# A nanobody against a plant DAGKc domain

The starting design is a 119-residue nanobody that lies against a helix and a neighbouring strand of its target, a DAGKc domain-containing protein from flowering plants (Mesangiospermae).

Target sequence: MEQQPISSQVKINKTQTTLTLTTTDGKLRWNDGSRERCITIEREVLGFGIEEKEGFLVRVKALVEKESGSCIIRGGGIDKGGGKGIRKREDFLFQFFDEDSFKIFCQKFREFLDSLDRPKRLLVIVNPFGGKRIALKIYNDEVKPLLDAADIEYTMQETQYQLHAKEIVRSLDLSRYDGVVCVSGDGILVEVVNGLLERKDWDTAIKMPLGIVLAGLLLY

Starting nanobody: QVQLQESGGGLVQAGGSLRLSCAASGSTGGIVIMGWYRQAPGKLRELVAAISRSGGTFYADSVKGRFTISRDNAKNTVYLQMNSLKAEDTAVYYCNAFRLRGFWVDHYWGQGTQVTVSS

Structure prediction before any mutation:
């Protein structure tokens, strides 16, 4: 059973095109003047904002996957991995031509994003000793801007010594957070899992969503 | 989905050796860390050793110098060579894998393999 897609005429990069939101496969589609563009909302859209001062303008904030065999790397993107794991921060500005289409699209897009059950409150643990002290730079330059773009509430805590991340999560009030994100170093993720396993409520605690940002090669 | 299958456990005399293997199957392309945890009766599960995709290793202090973790990335298999085994190494050993799903990490656990060290 195919749900009704939401299509609107929009302008992007001086190209008039049809922007289509299909909730059955979670895709946002438009033609950029030469071929169909397609981004997967669940994996590639961080969020969106509305800029109404010059018409009905939607900014879609994305982290776009590089497609194999046809990838074009736009300037300003950071290539952090080999081949198919590369993602690049990109905004798409869609100018709508009428208010009704704009309102319907924004309402449905918001409803779809909300349905993804994304974590909204994160503890971010940064190990400044990992990656030879580049972890704070990764946090400030890559992680914080992504969390801000996704409108995620977060608390950042630096580790002060070896095994500190383990202690932090061993005593963590799990009810305050929807997930824990580790910044830099293979060891910090291992510390976190080990700390969760040392809790009295370990069977529940190890279900806490965990994210990691690795220096250099596989950063998303 | 990732499935982990352990093998190589068994009964061994103190001072002896065992080699554990864990093969990952399914959607393995995003696995960034594999490792071994163990759980003795009445104790919490604890880390033994872990290895990253790039080859970086981590060992619990209690096994340093006696255990060696290694990884065959082509086979998505991790090995734990356990030498100079002691009675306190008796436990169920669980394979673990961390797989990236975009920003997030999924963890997967094997069913465990029993290692028993008799004196």
């Amino acid at each position: 059973m195919e749900q009704q897609p939401i299509s609107s005429q929009v302008k992007i990069n001086k190209t008039q095109t049809t922007l289509t939101l299909t909730t059955t496969d979670g895709k946002l589609r438009w033609n950029d003047g030469s071929r169909e563009r397609c981004i997967t909302i669940e994996r590639e859209v961080l969020g969106f904002g509305i800029e109404e001062k010059e018409g009905f303008l939607v900014r879609v904030k994305a982290l776009v996957e590089k497609e194999s065999g046809s990838c074009i790397i736009r300037g300003g993107g950071i290539d952090k991995g080999g081949g198919k794991g590369i993602r690049k921060r990109e905004d798409f500005l869609f100018q709508f031509f009428d208010e009704d289409s704009f309102k319907i699209f924004c309402q449905k897009f918001r409803e779809f994003l909300d349905s993804l059950d994304r974590p909204k409150r994160l503890l971010v643990i940064v190990n400044p000793f990992g990656g030879k002290r580049i972890a704070l730079k990764i946090y400030n330059d890559e992680v914080k801007p992504l969390l801000d773009a996704a409108d995620i509430e977060y608390t950042m805590q630096e580790t002060q010594y070896q095994l500190h991340a383990k202690e932090i999560v061993r005593s963590l009030d799990l009810s305050r957070y929807d997930g824990v994100v580790c910044v830099s170093g293979d060891g910090i993720l291992v510390e976190v899992v080990n700390g969760l396993l040392e809790r009295k409520d370990w069977d529940t605690a190890i279900k806490m969503p965990l994210g990691i940002v690795l220096a250099g090669l596989l950063l998303y | 989905q990732v499935q982990l299958q352990e093998s190589g456990g068994g009964l061994v005399q103190a001072g002896g050796s065992l080699r554990l293997s864990c093969a990952a199957s399914g959607s393995t392309g995003g696995i960034v860390i594999m490792g071994w945890y163990r759980q003795a009766p009445g104790k919490l599960r604890e880390l033994v050793a872990a290895i990253s995709r790039s080859g970086g290793t981590f060992y619990a202090d209690s096994v340093k110098g006696r255990f060696t973790i290694s990884r065959d990335n082509a086979k998505n298999t991790v090995y734990l060579q356990m030498n100079s085994l002691k009675a306190e190494d008796t436990a169920v050993y669980y394979c673990n894998a961390f797989r990236l799903r975009g920003f997030w990490v999924d963890h997967y656990w094997g069913q465990g393999t029993q290692v028993t060290v008799s004196s």

All structures and binding changes described here are computed predictions, not experimental observations. Numbering runs sequentially along each chain, without an antibody scheme.

The nanobody's framework residues Tyr37, Leu47 and Trp109 cover the target helix from Val190 to Leu197, while its first two binding loops, CDR1 and CDR2, sit near target Asp186. The third loop, CDR3, follows the target strand from Leu210 to Ile212.

## CDR3 and the edge of CDR2

The first design carries Gly102→Val + Phe103→Val. The glycine grazes target Tyr220, and the phenylalanine rests on target Val181. The pair is predicted to bind far worse, and the model finds no reliable placement for it. A branched residue at 102 may strain the loop, or valine may be too small at 103, but the effects cannot be separated.

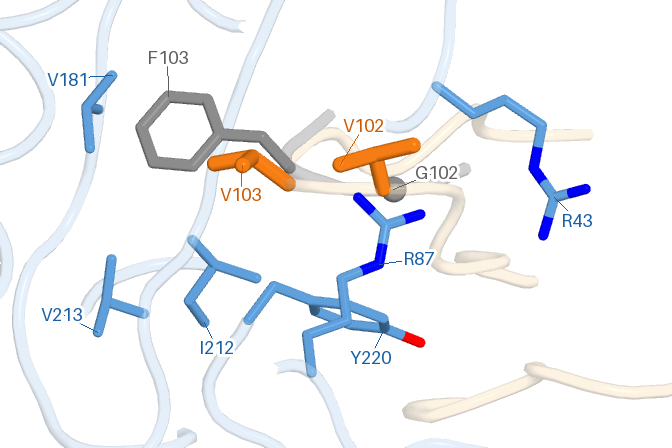
Gly102→Val + Phe103→Val laid onto the earlier pose near target Val181 and Tyr220, with old side chains gray, new ones orange and target residues blue. Dashes in these pictures mark polar contacts in a single prediction; the discussion ignores those that don't recur across predictions.

Phe103→Ile + Val105→Ile replaces the same ring and a valine that contacts target Leu189 and Leu210 through Ile212. Predicted binding is about unchanged, so the starting design stays. Ile103 forms backbone hydrogen bonds with target Ile212 and Leu219, and Ile105 retains valine's backbone bond to target Leu210. Position 103 apparently needs no aromatic ring.

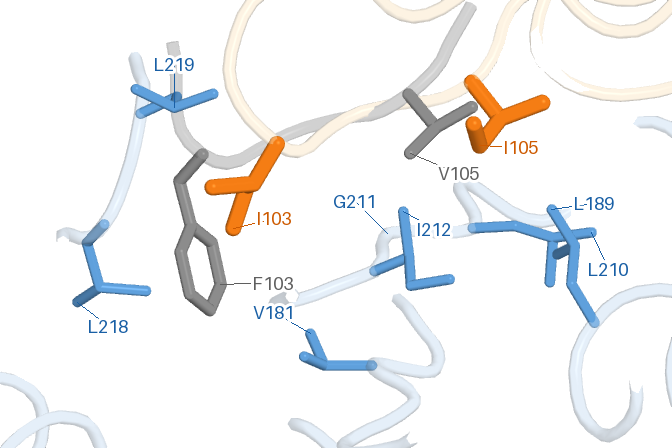
Phe103→Ile + Val105→Ile with target Leu189, Leu210, Ile212 and Leu219.

Arg53→Phe alters a CDR2 residue with no lasting target contact. The design ranks level with the start and is set aside. Although nanobody Ser54 gains a hydrogen bond to target Asp186, Phe53 finds no partner, which probably explains the indifference.

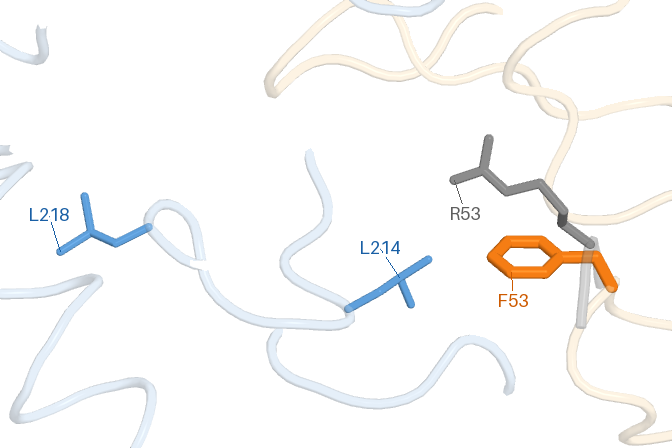
Arg53→Phe with target Leu214 and Leu218.

Phe103→Ile + Trp104→Met exchanges the ring on target Val181 and a tryptophan lying against target Pro119, Pro209, Leu210 and Gly211. By the model, this design is far less likely to bind, and its position is uncertain. Since Ile103 is tolerated in another pairing, suspicion falls on the loss of tryptophan.

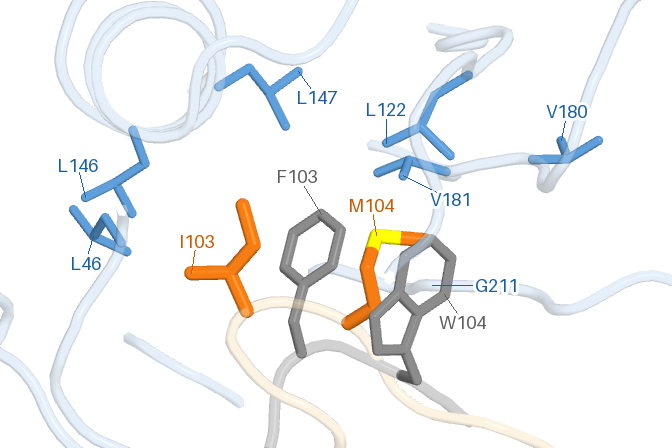
Phe103→Ile + Trp104→Met with target Leu122, Val180, Val181 and Gly211.

Trp104→Ile changes only the residue beside those two target prolines. It ranks far lower than the start, with no dependable complex. This isolates the tryptophan, whose broad, flat ring probably covers a surface that a compact side chain cannot.

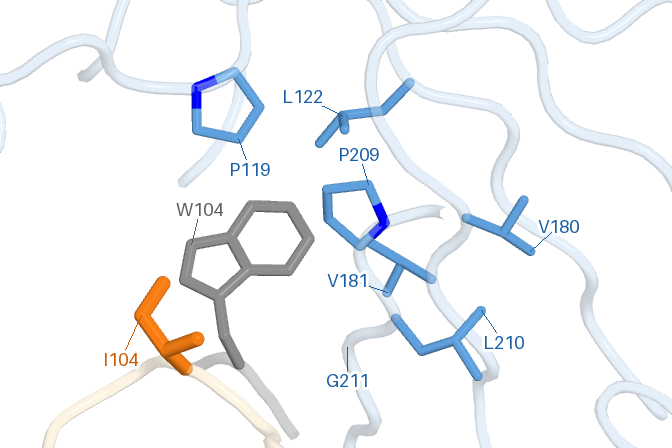
Trp104→Ile laid onto the earlier pose among target Pro119, Pro209, Leu210 and Gly211.

Val32→Leu + Trp104→Phe puts a smaller ring at that site and alters a CDR1 valine that brushes target Leu214. The mutations are predicted to weaken binding greatly, leaving no convincing arrangement. Leu32 may contribute, but the result suggests that aromatic character alone cannot replace tryptophan's size and shape.

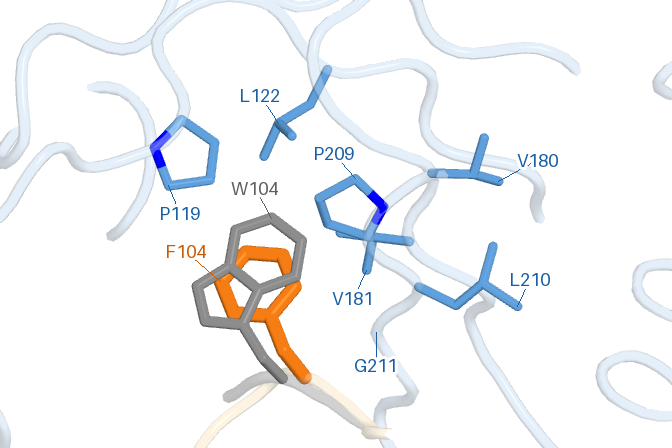
Trp104→Phe with target Pro119, Val181, Pro209 and Gly211.

## The base and tip of CDR3

Val32→Thr + Phe98→Pro changes the same valine and a phenylalanine seated on target Leu189 and Val193. This design ranks far lower and cannot be placed with confidence. Proline removes both the ring and a backbone hydrogen-bond donor, plausibly distorting the base of CDR3, though Thr32 may share the blame.

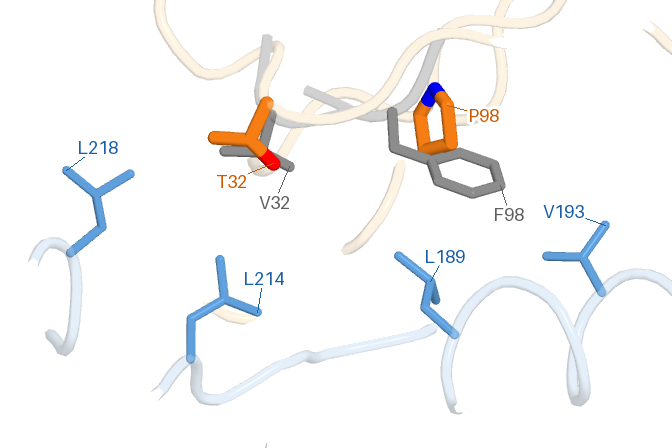
Val32→Thr + Phe98→Pro laid onto the earlier pose near target Leu189, Val193 and Leu214.

Phe98→Met + Phe103→Ile replaces the rings on the target helix and target Val181, respectively. It is predicted to bind better and becomes the best design so far. Met98 keeps the contacts with target Leu189 and Val193, while Ile103 meets target Leu218 and forms a backbone hydrogen bond with target Ile212. Some contacts of nanobody Ser52, Leu100 and Val105 lapse. Flexible methionine may fit the helix better, and isoleucine may favor strand pairing, but neither is tested alone.

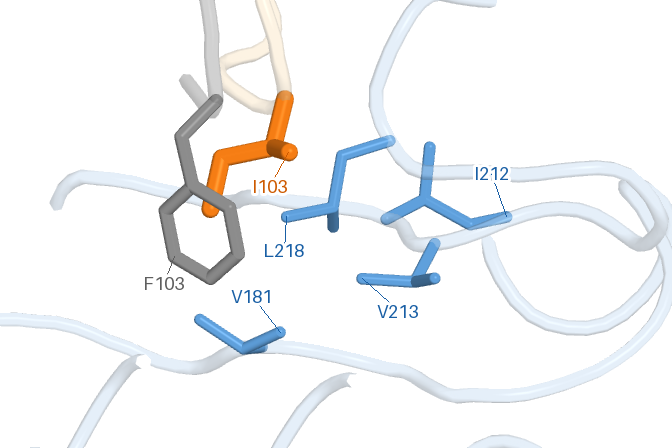
Phe103→Ile with target Val181, Ile212, Val213 and Leu218.

On this background, Gly102→Asp adds a charge where glycine only skims target Tyr220. The mutation is predicted to stabilize the complex and is carried forward. Asp102 forms a salt bridge with target Arg87, the likely source of the gain. The loop evidently does not require glycine here.

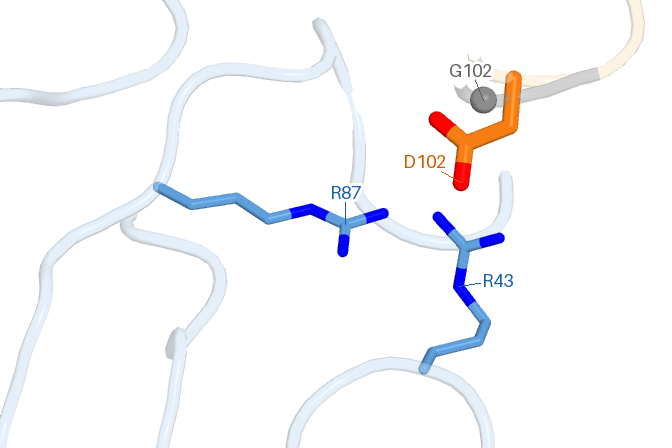
Gly102→Asp with target Arg43 and Arg87.

## The start of the helix and the strand edge

Gly56→Arg lengthens a CDR2 residue that has no regular partner on the target. The design ranks about the same as the best design so far and is not kept. Arginine makes only glancing contact with target Asp186 and Gly187, presumably too little to matter.

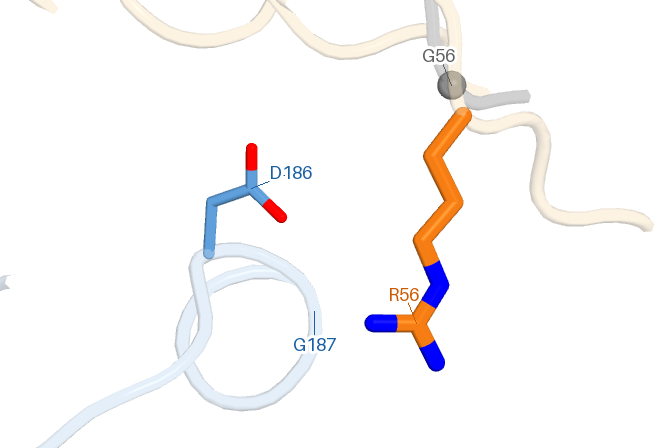
Gly56→Arg with target Asp186 and Gly187.

Ile103→Thr places a smaller, polar side chain on the residue whose backbone pairs with target Ile212. It is predicted to destabilize the complex severely. The hydrogen bond survives, and nanobody Phe58 and His107 even gain contacts, so the contacts do not explain the drop. Isoleucine's nonpolar bulk may help shield the pairing or shape the loop.

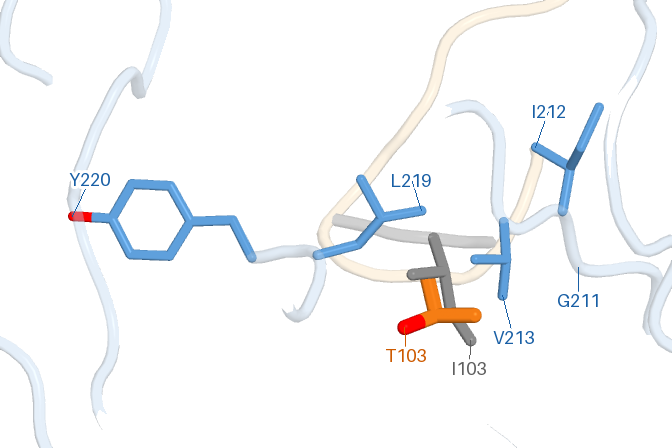
Ile103→Thr with target Gly211, Ile212, Val213 and Leu219.

Ser52→Phe enlarges a residue in light contact with target Asp186. The resulting design is predicted to bind worse. The ring reaches target Asp186, Gly187 and Val190, but nanobody Ala50 loses target Val190 and nanobody Phe58 loses target Gly187. The added bulk seems to displace its neighbours.

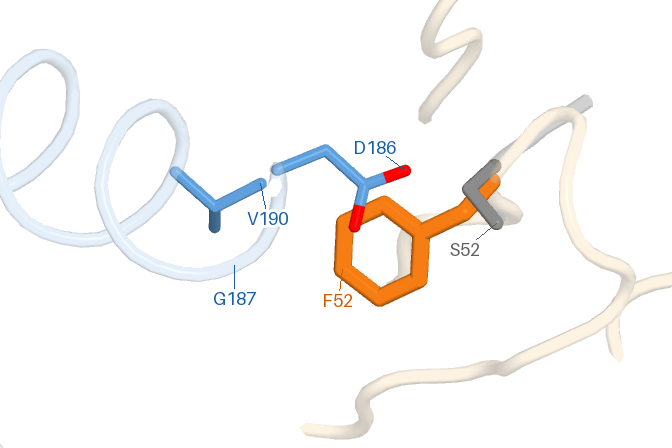
Ser52→Phe with target Asp186, Gly187 and Val190.

Phe58→His substitutes a more polar ring for one covering target Gly187 and Val190. Predicted binding hardly moves, and phenylalanine stays. Histidine still meets target Val190, which may be the more useful of the two contacts.

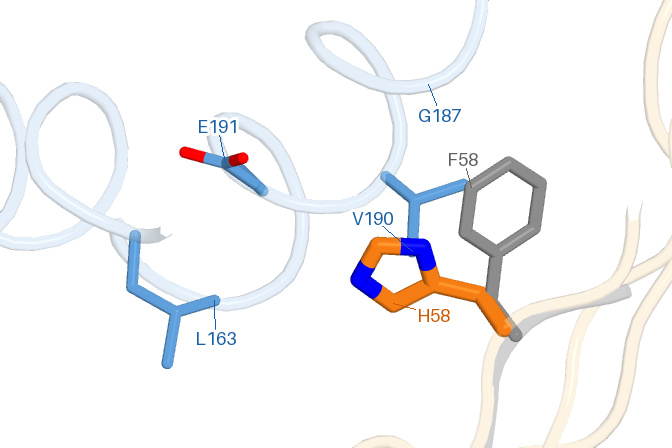
Phe58→His with target Gly187, Val190 and Glu191.

Gly56→Arg + Val105→Ile changes the unengaged glycine and the valine against target Leu189 and Leu210. By the model, the design is about as likely to bind, and it is not adopted. Arg56 now forms a salt bridge with target Asp186, and Ile105 reaches target Ile212. However, nanobody Leu100 loses that same residue and nanobody Asp102 loses its salt bridge, so gains and losses may cancel.

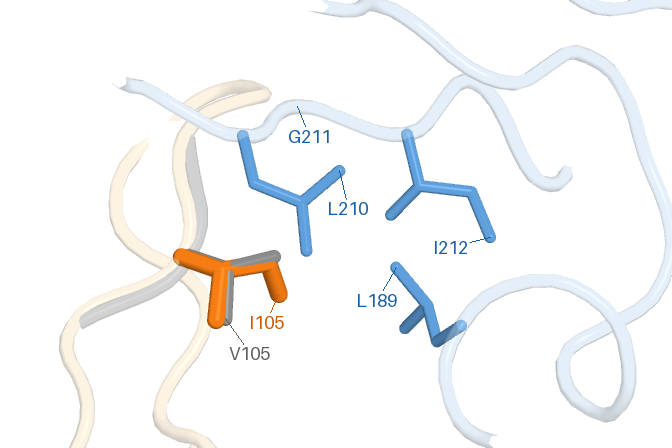
Val105→Ile with target Leu189, Leu210, Gly211 and Ile212.

Val32→Tyr + Val105→Arg replaces a valine now at the fringe of target Asp186 and Leu189, along with the valine paired to target Leu210. The design ranks far lower, and no trustworthy complex emerges. Burying arginine's charge among leucines is probably costly, although the bulky tyrosine could also interfere.

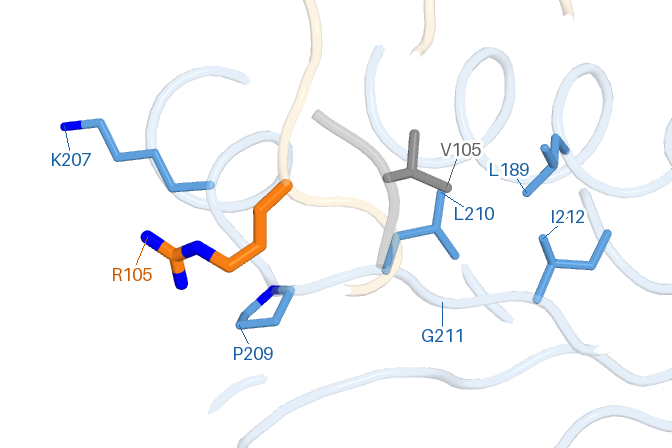
Val105→Arg laid onto the earlier pose near target Leu189, Leu210 and Ile212.

## The flanks of CDR3 and CDR1

Arg99→Glu + His107→Leu reverses the charge of a residue with no stable target contact and replaces a histidine loosely touching target Val193, Ile206 and Leu210. The pair is predicted to strengthen binding, giving a new best design so far. Leu107 settles against target Val193 and Ile206, Glu99 remains unengaged, and the salt bridge from nanobody Asp102 disappears. A better match to this nonpolar patch is the likeliest reason, though an indirect effect of Glu99 is possible.

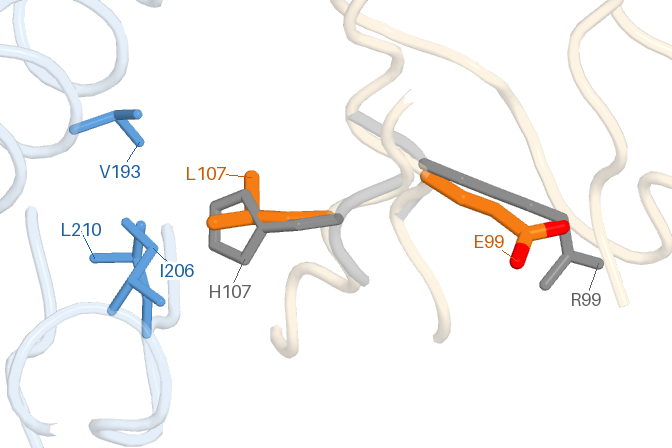
Arg99→Glu + His107→Leu with target Val193, Ile206 and Leu210.

Gly29→Ser + Val32→Ile alters a CDR1 glycine without a consistent partner and the valine bordering target Leu189. The ranking is essentially unchanged, and neither mutation is retained. Ser29 stays free and Ile32 only brushes target Leu189 and Ile212, while nanobody Ile33 and Ser54 gain contacts. Both mutated sites seem too peripheral for such modest changes to count.

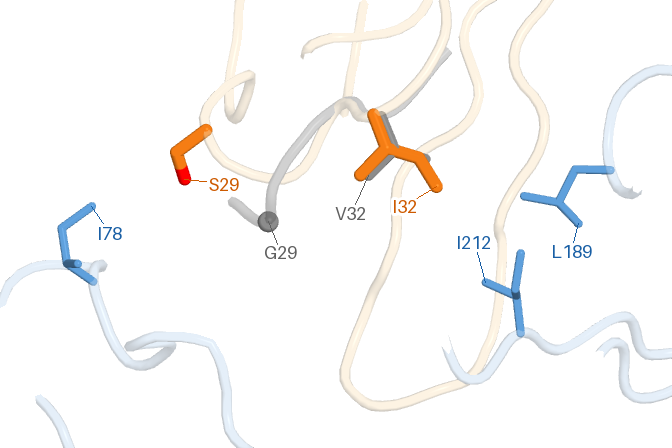
Gly29→Ser + Val32→Ile with target Ile78, Leu189 and Ile212.

## The interface as a whole

The best design overall carries Phe98→Met + Arg99→Glu + Gly102→Asp + Phe103→Ile + His107→Leu, all in CDR3. It ranks far higher than the start, and its interface is modelled with confidence.

Final nanobody: QVQLQESGGGLVQAGGSLRLSCAASGSTGGIVIMGWYRQAPGKLRELVAAISRSGGTFYADSVKGRFTISRDNAKNTVYLQMNSLKAEDTAVYYCNAMELRDIWVDLYWGQGTQVTVSS

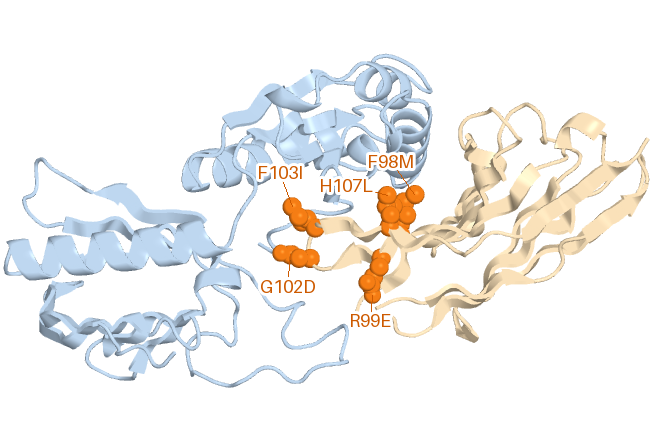
The final complex, with the target pale blue, the nanobody pale orange and side chains that differ from the start as orange spheres.

The predictions favor a binder that covers the target's nonpolar helix face and pairs with the adjacent strand. Nanobody Ile33, Tyr37, Leu47, Ala50, Phe58, Met98 and Trp109 line the helix, and a nonpolar residue such as Leu107 extends the cover to target Ile206. Along the strand, the model prefers tryptophan at 104, flanked by isoleucine at 103 and valine or isoleucine at 105, whose backbones bond to target Ile212 and Leu210. Aspartate at 102 is favorable, although its salt bridge does not persist.

The changes to avoid are replacing Trp104, putting threonine at 103 and crowding position 52. Proline at 98, arginine at 105 and valines at 102 and 103 also look unfavorable, though that evidence comes only from paired mutations.